# Design review: an antibody Fv against Bacillus bis(5'-nucleosyl)-tetraphosphatase

A tyrosine at the end of a helix, with lysines close by on either side, marks this site on the symmetrical bis(5'-nucleosyl)-tetraphosphatase of Bacillus. All structures and outcomes here were computed rather than measured, with each effect judged by comparing predicted interfaces.

Target sequence: MLYKEIYSFSPTGKIENDIKDFLLKYNQKPTYKHSIRVANEARKIAKMFYEDEEKAAIAGYLHDISAIFPNEVRIVVAEEFGIEILEEERKFPMIIHQKLSRVIAKEIFKVHDEETLNAICCHTTLRKHATKMDLVLFVADKIEWDQNGTPPYLVEVKKGLEKSLEHAAFAYISYLWDRKDTLKVLHPWLEDAYWQLKEIVE

Starting Fv: VH: QVQLVQSGAEVKKPGASVKVSCKASGYSFEGYVLHWVRQAPGQGLEWMGYIIPMVDYTKYNEKFKGKATMTSDTSASTAYMELSSLRSDDTAVYYCARLDPGSEDDTAYWGQGTTVTVSS VL: DIVMTQSPSTLSASVGDRVTITCKASQSVSDFLAWYQQKPGKAPKLLISDASKLVSGVPSRFSGSGSGTEFTLTISSLQPDDFATYFCQQDYSETVTFGQGTKLEIK

Computed backbone of the complex, before any changes:
């Protein structure tokens, strides 16, 4: 079994400490802080929309847990885990982290809830037929982004939250869609999500 | 009883190379990033880079790209750092270190240091 | 790279004194700031992690404070064993940087 070492990690059940220990072993301190912020935002949004606050928090804590793998190795690691890799993901391997994080959440952190795992697996791109939990995590992640400064789309995403999860998610996806000619790739899950949300929102 | 035990002192001439070893014990070698840090005589600590043994991945401080080569042998729980084209200003103590203390009652662990002296 | 600047570079003090060493980061490092003690001929020893978390086995006279860009190490009552050089270290970014060090000498 390749990468056996990650399977030796034994979560204590204190998830903030567990993700800290897991991420810091591989020098991923900014990711740890980002994960805390996203978990807190996801819990808040879940409460607002009557979704499960603790499932949302767990999804937030674990959504970027695969950051222990540098971008340069993500294709090789994903192939060893048997993950299907799309051509767009081969061109821009950063996106694979959502699929890798699902695997780590399930196999290392023992998350068995499919709602939580699916939200993690599409947290960057969203997907067609997104659940409310998918939308909660997606929006939380875009609000508490992992870059410096204020997200350029933040005002419109927050305005969208006053209406629905779908309006908030569409505000972000529309921002990207208007600029799609400048994206490195247009991921097919993102494209599917755009058209479906457009039908719901407009 | 985490220990990092480094190879002994080296005296080298300019233009030579040196390979410093760092043998880990008391923990799972693949479970942590291992850093290399140098300290020139009378100077502060300077980070050189790290290796992730699990995936054989290295990140170098830009200053040391092309100068340092970091490798590991997971079957021997040993990391290596090779310096090429040595100059007198490469004279320093070289440390391997596990810098991340974890979330429980743990600490950082440093090797004892390897003195590399470059003189004509 | 994030530059870490310590002050003072050298500090003279007597046993029993309260001493303070500061570390300033060129940009925010959140609370990812560690303090090390180093004695001549020895590897550094971690005293404080996460800006303020005292490492197990380190005497309680050591404390750390700060976040973002400014951090302080305090020794509340200096002991003979505390004469050493002290370094701050950030690891917020993928690169690690150390302060230039503060040598604490007996007055």
């Amino acid at each position: 079994m390749l990468y056996k070492e990650i399977y030796s990690f034994s979560p204590t059940g204190k998830i903030e400490n567990d993700i800290k220990d897991f991420l810091l072993k591989y020098n991923q301190k900014p990711t740890y802080k980002h994960s805390i912020r996203v978990a807190n935002e996801a819990r808040k949004i879940a409460k607002m929309f009557y979704e499960d606050e603790e499932k949302a928090a767990i999804a937030g804590y674990l959504h970027d847990i695969s950051a222990i793998f540098p971008n340069e190795v993500r294709i090789v690691v994903a192939e060893e885990f048997g993950i299907e890799i799309l051509e767009e993901e081969r061109k821009f391997p950063m996106i694979i982290h959502q699929k890798l994080s699902r695997v780590i959440a399930k196999e290392i952190f023992k998350v068995h809830d499919e709602e939580t795992l699916n939200a993690i697996c599409c947290h960057t791109t969203l997907r067609k037929h997104a659940t409310k939990m998918d939308l909660v995590l997606f929006v939380a992640d875009k609000i508490e982004w992992d870059q410096n400064g204020t997200p350029p789309y933040l005002v419109e995403v927050k305005k969208g939250l006053e209406k629905s999860l779908e309006h908030a998610a569409f505000a972000y996806i529309s921002y990207l869609w208007d600029r799609k000619d400048t994206l490195k790739v247009l991921h097919p899950w993102l494209e599917d999500a755009y058209w479906q949300l457009k039908e719901i929102v407009e | 009883q985490v220990q990092l035990v480094q190879s002994g002192a080296e005296v080298k001439k300019p233009g030579a190379s040196v390979k410093v070893s760092c043998k880990a014990s008391g923990y799972s070698f693949e479970g942590y990033v291992l850093h290399w840090v140098r300290q020139a005589p009378g100077q502060g600590l300077e980070w050189m880079g790290y290796i992730i043994p699990m995936v054989d991945y290295t990140k170098y401080n830009e200053k040391f790209k092309g100068k340092a080569t970091m490798t590991s042998d997971t079957s021997a729980s040993t990391a290596y750092m090779e310096l090429s084209s040595l100059r007198s200003d490469d004279t320093a103590v070289y440390y391997c270190a596990r810098l991340d203390p974890g979330s429980e009652d743990d600490t950082a662990y440093w090797g004892q240091g390897t003195t590399v002296t470059v003189s004509s | 790279d994030i530059v870490m600047t310590q002050s003072p570079s050298t500090l003279s003090a007597s046993v029993g004194d309260r001493v303070t060493i500061t570390c300033k980061a060129s940009q925010s490092v959140s609370d990812f700031l560690a303090w090390y003690q180093q004695k001549p001929g020895k590897a550094p020893k971690l005293l404080i992690s996460d800006a303020s978390k005292l490492v197990s086995g380190v005497p309680s006279r050591f404390s750390g404070s700060g976040s973002g860009t400014e951090f302080t190490l305090t020794i509340s009552s200096l002991q003979p064993d505390d004469f050493a050089t002290y370094f701050c270290q950030q690891d917020y970014s993928e690169t690690v940087t150390f302060g230039q060090g503060t040598k604490l000498e007996i007055k």

Numbering runs sequentially along each chain and follows no antibody scheme. Binder residues are marked VH or VL, and all others belong to the target. Each variant was built on the incumbent, the best design up to that point, and compared with it.

## Aromatic contacts in CDR-H2 and CDR-L1

VH Tyr57→His replaced a ring that rested against Pro70 and Glu72 in a target loop. The predicted outcome against the starting design was a large loss. No reliable pose emerged, so the idea that the smaller, more polar ring covered the proline poorly remained a guess.

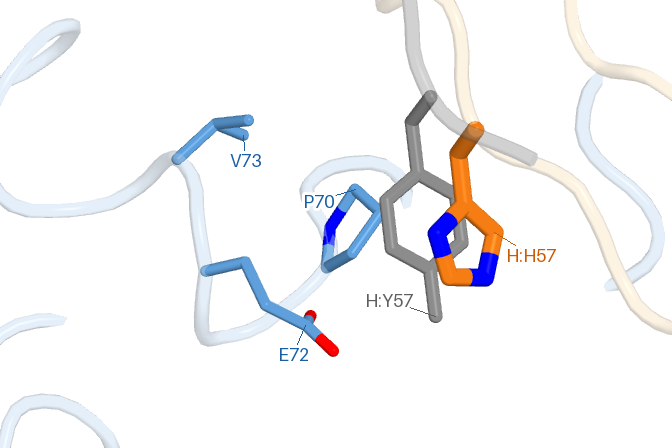
VH Tyr57→His is shown near Pro70, Glu72 and Val73, with the old side chain gray, the new one orange and target residues blue. Each close-up shows one of several predicted models, with close polar atoms joined by dashes; only those that persist from model to model count as bonds in the text.

VL Phe32→Tyr added a hydroxyl to a ring lying against the target's Lys29, Tyr32 and Lys33. The mutation was predicted to reduce affinity sharply. The Fv could not be placed with confidence, leaving no contacts to explain the cost of so small a change.

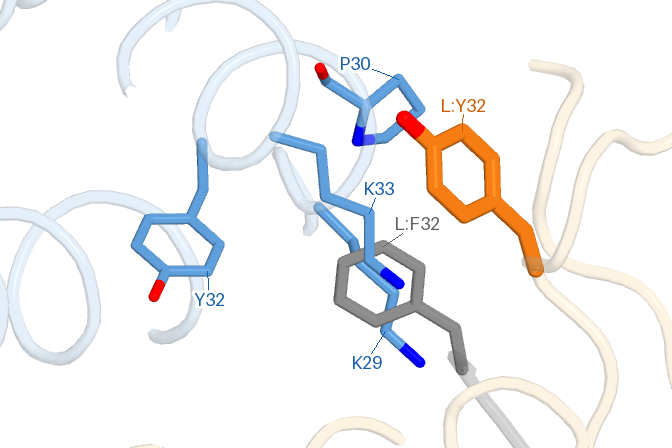
VL Phe32→Tyr is shown beside target Lys29, Pro30, Tyr32 and Lys33.

## The VH loops around Tyr26

VH Val33→Lys altered a CDR-H1 residue that touched Tyr26 and shared a backbone-to-backbone hydrogen bond with Lys25. With lysine there, modelled binding appeared greatly diminished. The pose was uncertain, but a long, charged chain probably suited this close contact less well than compact valine.

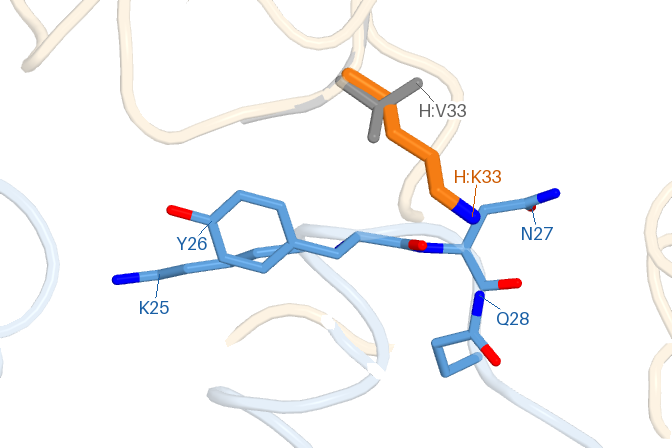
VH Val33→Lys is overlaid on the earlier pose, near Lys25, Tyr26, Asn27 and Gln28.

VH Val33→Glu + VH Val55→Tyr changed the same valine and another in CDR-H2 that contacted Tyr3 and Phe69. The computed result was a heavy loss, again without a dependable pose. Either a buried charge or the added bulk could have been responsible.

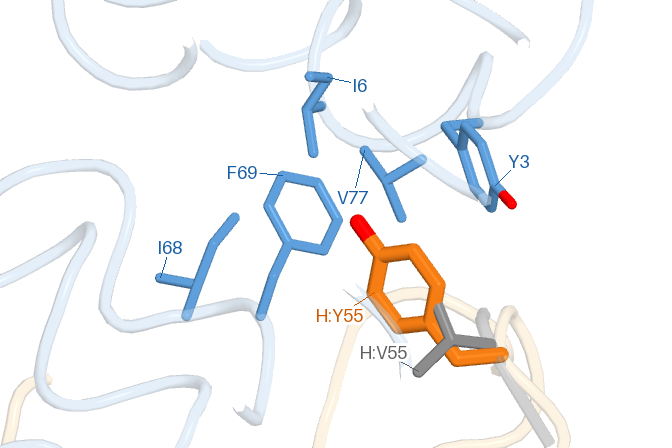
VH Val55→Tyr is overlaid on the earlier pose, near Tyr3, Ile6, Ile68, Phe69 and Val77.

VH Gly31→Gln put a side chain on a CDR-H1 residue that only grazed Glu5, Lys25 and Tyr26. Predicted affinity fell steeply, and the starting design remained the incumbent. No trustworthy pose was obtained, although the loop may have needed glycine's small size or backbone freedom.

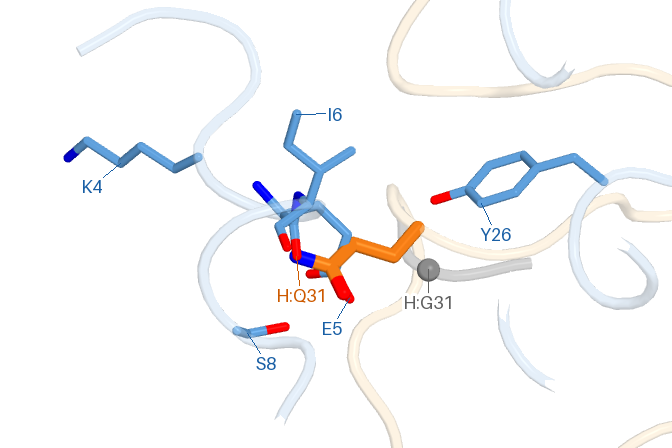
VH Gly31→Gln is overlaid on the earlier pose, near Lys4, Glu5, Ile6, Ser8 and Tyr26.

## Asn27 and the neighbouring lysines

VL Val96→Phe enlarged a CDR-L3 residue that had no consistent contact with the target. Modelled binding appeared greatly enhanced, and the variant became the incumbent. The ring reached Asn27, plausibly filling space that valine had left open.

Other contacts shifted with it. The backbones of VH Pro101 and VH Gly102 gained hydrogen bonds to Lys29 and Lys20 respectively, while VH Asp100 and VL Asp50 lost their salt bridges to those lysines.

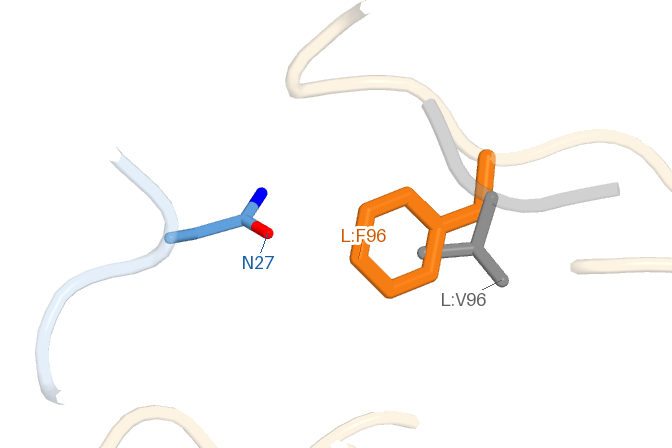
VL Val96→Phe is shown beside target Asn27.

VH Gly31→Glu + VH Pro101→Thr replaced the lightly touching glycine and the CDR-H3 proline whose backbone bonded to Lys29. Against the incumbent, the prediction was a large loss. VH Glu31 formed a salt bridge with Lys25, but VH Thr101 held no lasting contact, and neighbouring CDR-H1 residues lost contacts with Glu5 and Lys25. One new charge pair apparently could not offset the disturbance of two loops, though neither mutation could be blamed alone.

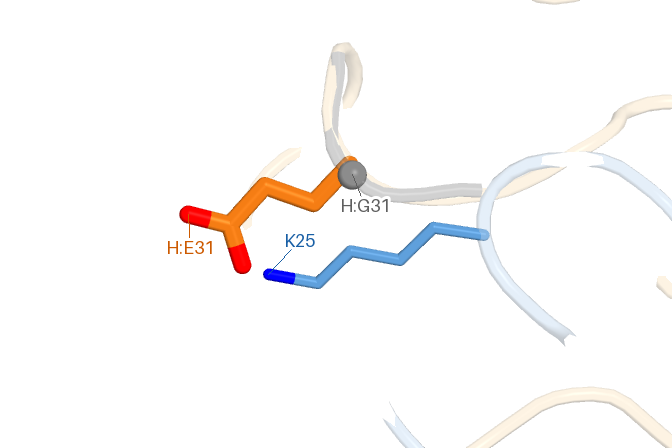
VH Gly31→Glu is shown near Lys25, with the earlier binder overlaid on the new pose.

VL Phe32→Asp exchanged the ring, by then against Lys29, Pro30 and Lys33, for a short acid. It was predicted to boost affinity and was carried forward. The aspartate stayed against Lys29 and formed salt bridges with both lysines, suggesting that this positive patch rewarded opposite charge more than aromatic cover.

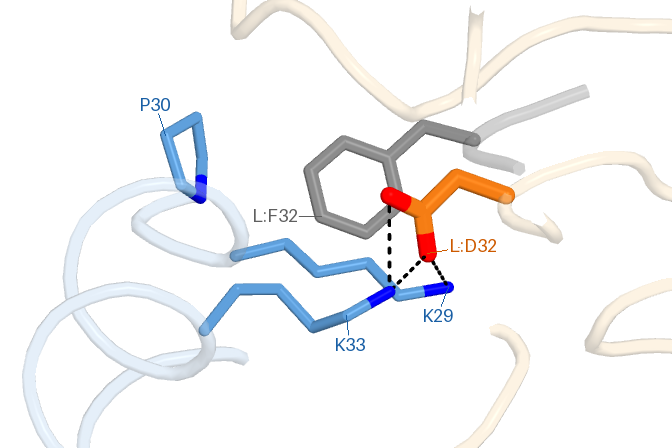
VL Phe32→Asp is shown with target Lys29, Pro30 and Lys33.

## CDR-H3 and CDR-L3

VH Ser103→Val changed a CDR-H3 residue that leaned on Leu24. Computed binding appeared essentially unaffected, so serine stayed. Valine touched Asn17 and bonded to Asp21 through its backbone, while VH Gly102 lost its bond to Lys20, in what was probably an even trade.

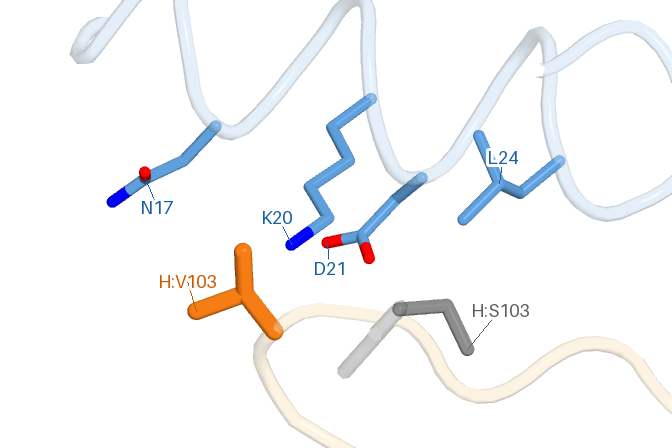
VH Ser103→Val is shown with target Asn17, Lys20, Asp21 and Leu24.

VL Glu94→Leu removed an acid from CDR-L3, at a residue whose backbone bonded to Asn27. The predicted outcome was a loss. Leucine lay against Pro30 but lacked the hydrogen bond, and the nonpolar contact seemed a poor substitute.

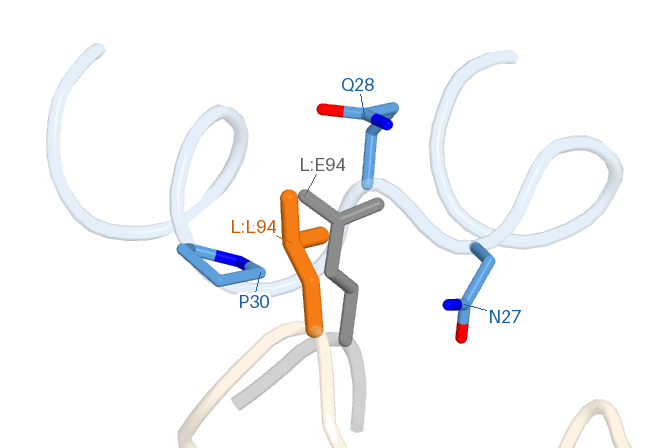
VL Glu94→Leu is shown with target Asn27, Gln28 and Pro30.

VL Phe96→Tyr added a hydroxyl to the ring against Asn27. This lowered predicted affinity, and phenylalanine was retained. Tyrosine kept the packing and added a hydrogen bond to Asn27, while VH Glu104 lost a backbone bond to Asp21. The new bond may not have repaid the cost of taking a hydroxyl out of water.

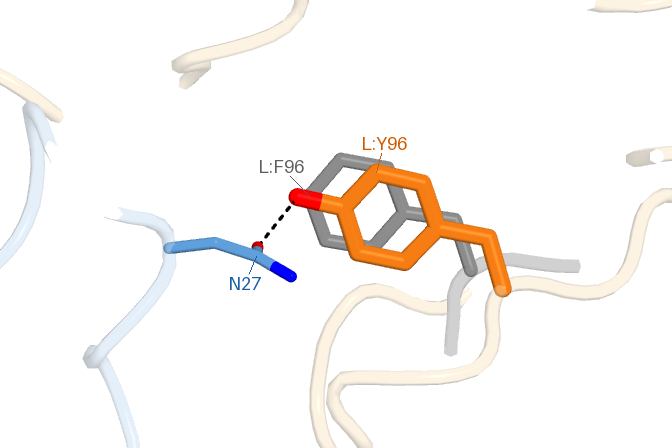
VL Phe96→Tyr is shown beside target Asn27.

## The Pro70 loop and the Asp21 helix

VH Ile52→His + VH Gly102→Thr changed a CDR-H2 residue touching Tyr26 and Pro70, along with the CDR-H3 glycine bonded to Lys20. With both present, modelled binding appeared enhanced, and the pair joined the incumbent. Histidine kept both contacts and added a hydrogen bond to the backbone of Ile68. Threonine gave up Lys20 and settled against Asp21 and Lys25. Either mutation, or both, could have supplied the gain.

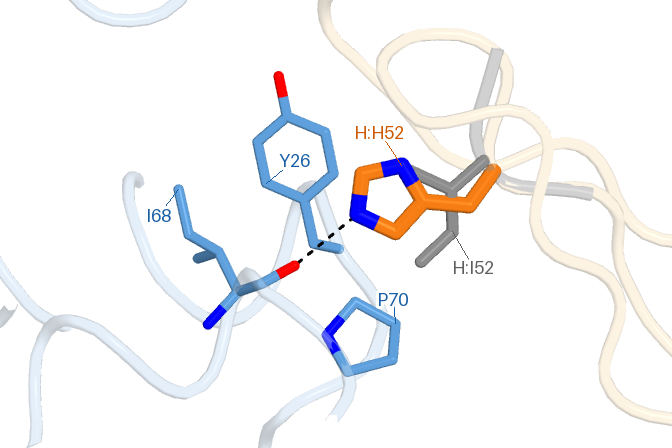
VH Ile52→His is shown with target Tyr26, Ile68 and Pro70.

VH Thr102→Leu put a larger, nonpolar side chain at that contact with Asp21 and Lys25. The computed outcome was a wash, and threonine stayed. Leucine kept both neighbours and also reached Leu24, so the position seemed to tolerate extra bulk without rewarding it.

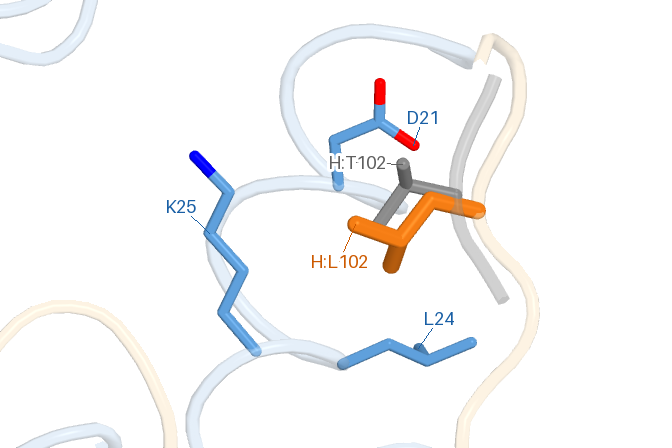
VH Thr102→Leu is shown with target Asp21, Leu24 and Lys25.

## The VL contacts from Asn27 to Lys33

VL Asp32→Phe restored the original ring in place of the acid bridging Lys29 and Lys33. The reversal was predicted to reduce affinity. Phenylalanine touched both lysines but could not pair with their charges, which supported the electrostatic reading of this position.

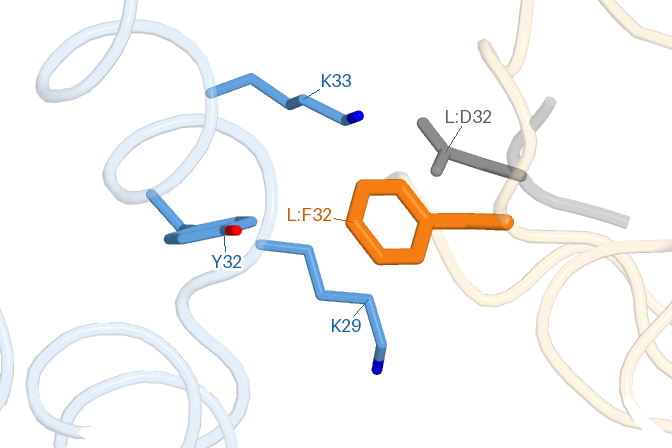
VL Asp32→Phe is shown with target Lys29, Tyr32 and Lys33.

VL Glu94→Asp shortened an acid that by then bonded to Gln28 and, through its backbone, to Asn27. Modelled binding appeared about the same, and glutamate was kept. Aspartate preserved the Asn27 bond and traded Gln28 for contact with Pro30. Since leucine had also reached Pro30, the charge or the backbone bond was likely what mattered.

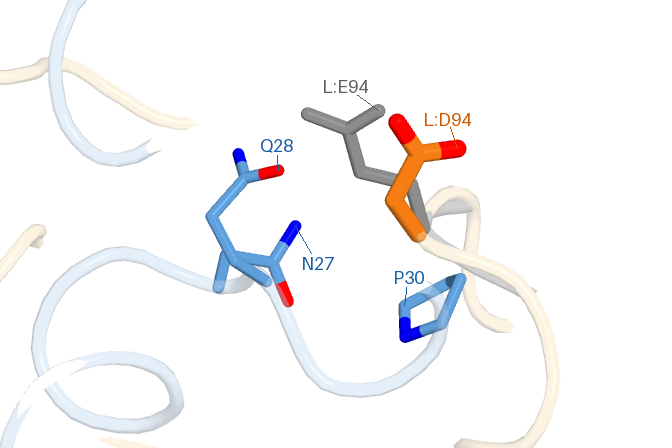
VL Glu94→Asp is shown with target Asn27, Gln28 and Pro30.

## CDR-H1 against Lys25 and Tyr26

VH Gly31→Asn + VH Tyr32→Phe altered the glycine, whose backbone now bonded to Tyr26, and the ring resting on Lys25. The predicted result was a loss. Asparagine added hydrogen bonds to Ser8, Tyr26 and the backbone of Glu5, and phenylalanine still met Lys25. However, VH Glu30 lost its backbone bond to Tyr26, and VH Met54 left Phe69. Loop strain or the missing hydroxyl may have outweighed the added bonds.

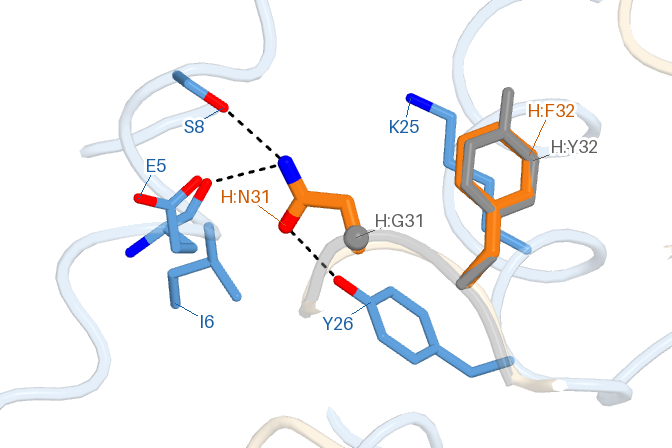
VH Gly31→Asn + VH Tyr32→Phe is shown with target Glu5, Ile6, Ser8, Lys25 and Tyr26.

VH Val33→Asn put a polar residue of similar size where valine touched Tyr26 and bonded to the Lys25 backbone. Expected affinity dropped sharply. Asparagine lost both interactions and merely brushed Asn27, and VH Gly31 lost its bond to Tyr26. Valine's branched, nonpolar shape probably helped to seat the loop.

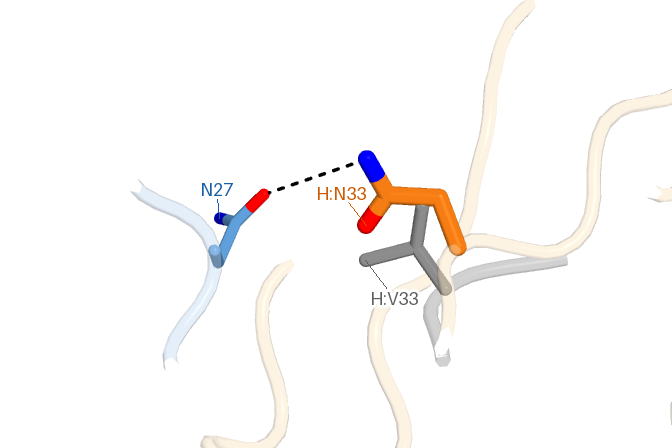
VH Val33→Asn is shown near Asn27, with the earlier binder overlaid on the new pose.

## The interface as a whole

The best design of the series carried VH Ile52→His + VH Gly102→Thr + VL Phe32→Asp + VL Val96→Phe. Its interface was modelled with confidence, and its predicted binding ranked far above that of the starting Fv.

Final Fv: VH: QVQLVQSGAEVKKPGASVKVSCKASGYSFEGYVLHWVRQAPGQGLEWMGYIHPMVDYTKYNEKFKGKATMTSDTSASTAYMELSSLRSDDTAVYYCARLDPTSEDDTAYWGQGTTVTVSS VL: DIVMTQSPSTLSASVGDRVTITCKASQSVSDDLAWYQQKPGKAPKLLISDASKLVSGVPSRFSGSGSGTEFTLTISSLQPDDFATYFCQQDYSETFTFGQGTKLEIK

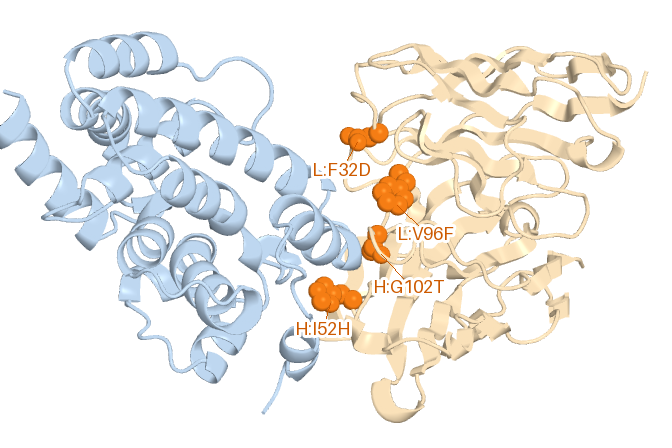
The final complex is shown with the target pale blue, the binder pale orange and the side chains that differ from the start as orange spheres.

Around Tyr26, the predictions favored a closely seated CDR-H1 with VH Gly31 and VH Val33. Beside Asn27 they favored phenylalanine at VL 96 over valine or tyrosine. Lys29 and Lys33 were best met by acids, with VL Asp32 joining VL Asp31 and VL Asp91, and either acid served at VL 94. VH Tyr57 was preferred to histidine against Pro70. VH His52 and VH Thr102 were supported only as a pair, while VH 102 and VH 103 accepted nonpolar replacements without benefit.

The predictions disfavored charged or polar residues at VH 33, tyrosine at VL 32 and leucine at VL 94. Every variant with a side chain at VH 31 also ranked lower, although only glutamine was tested alone. An added hydrogen bond or salt bridge was no guarantee of better predicted binding, particularly when existing contacts with Lys25 or Tyr26 were lost alongside it.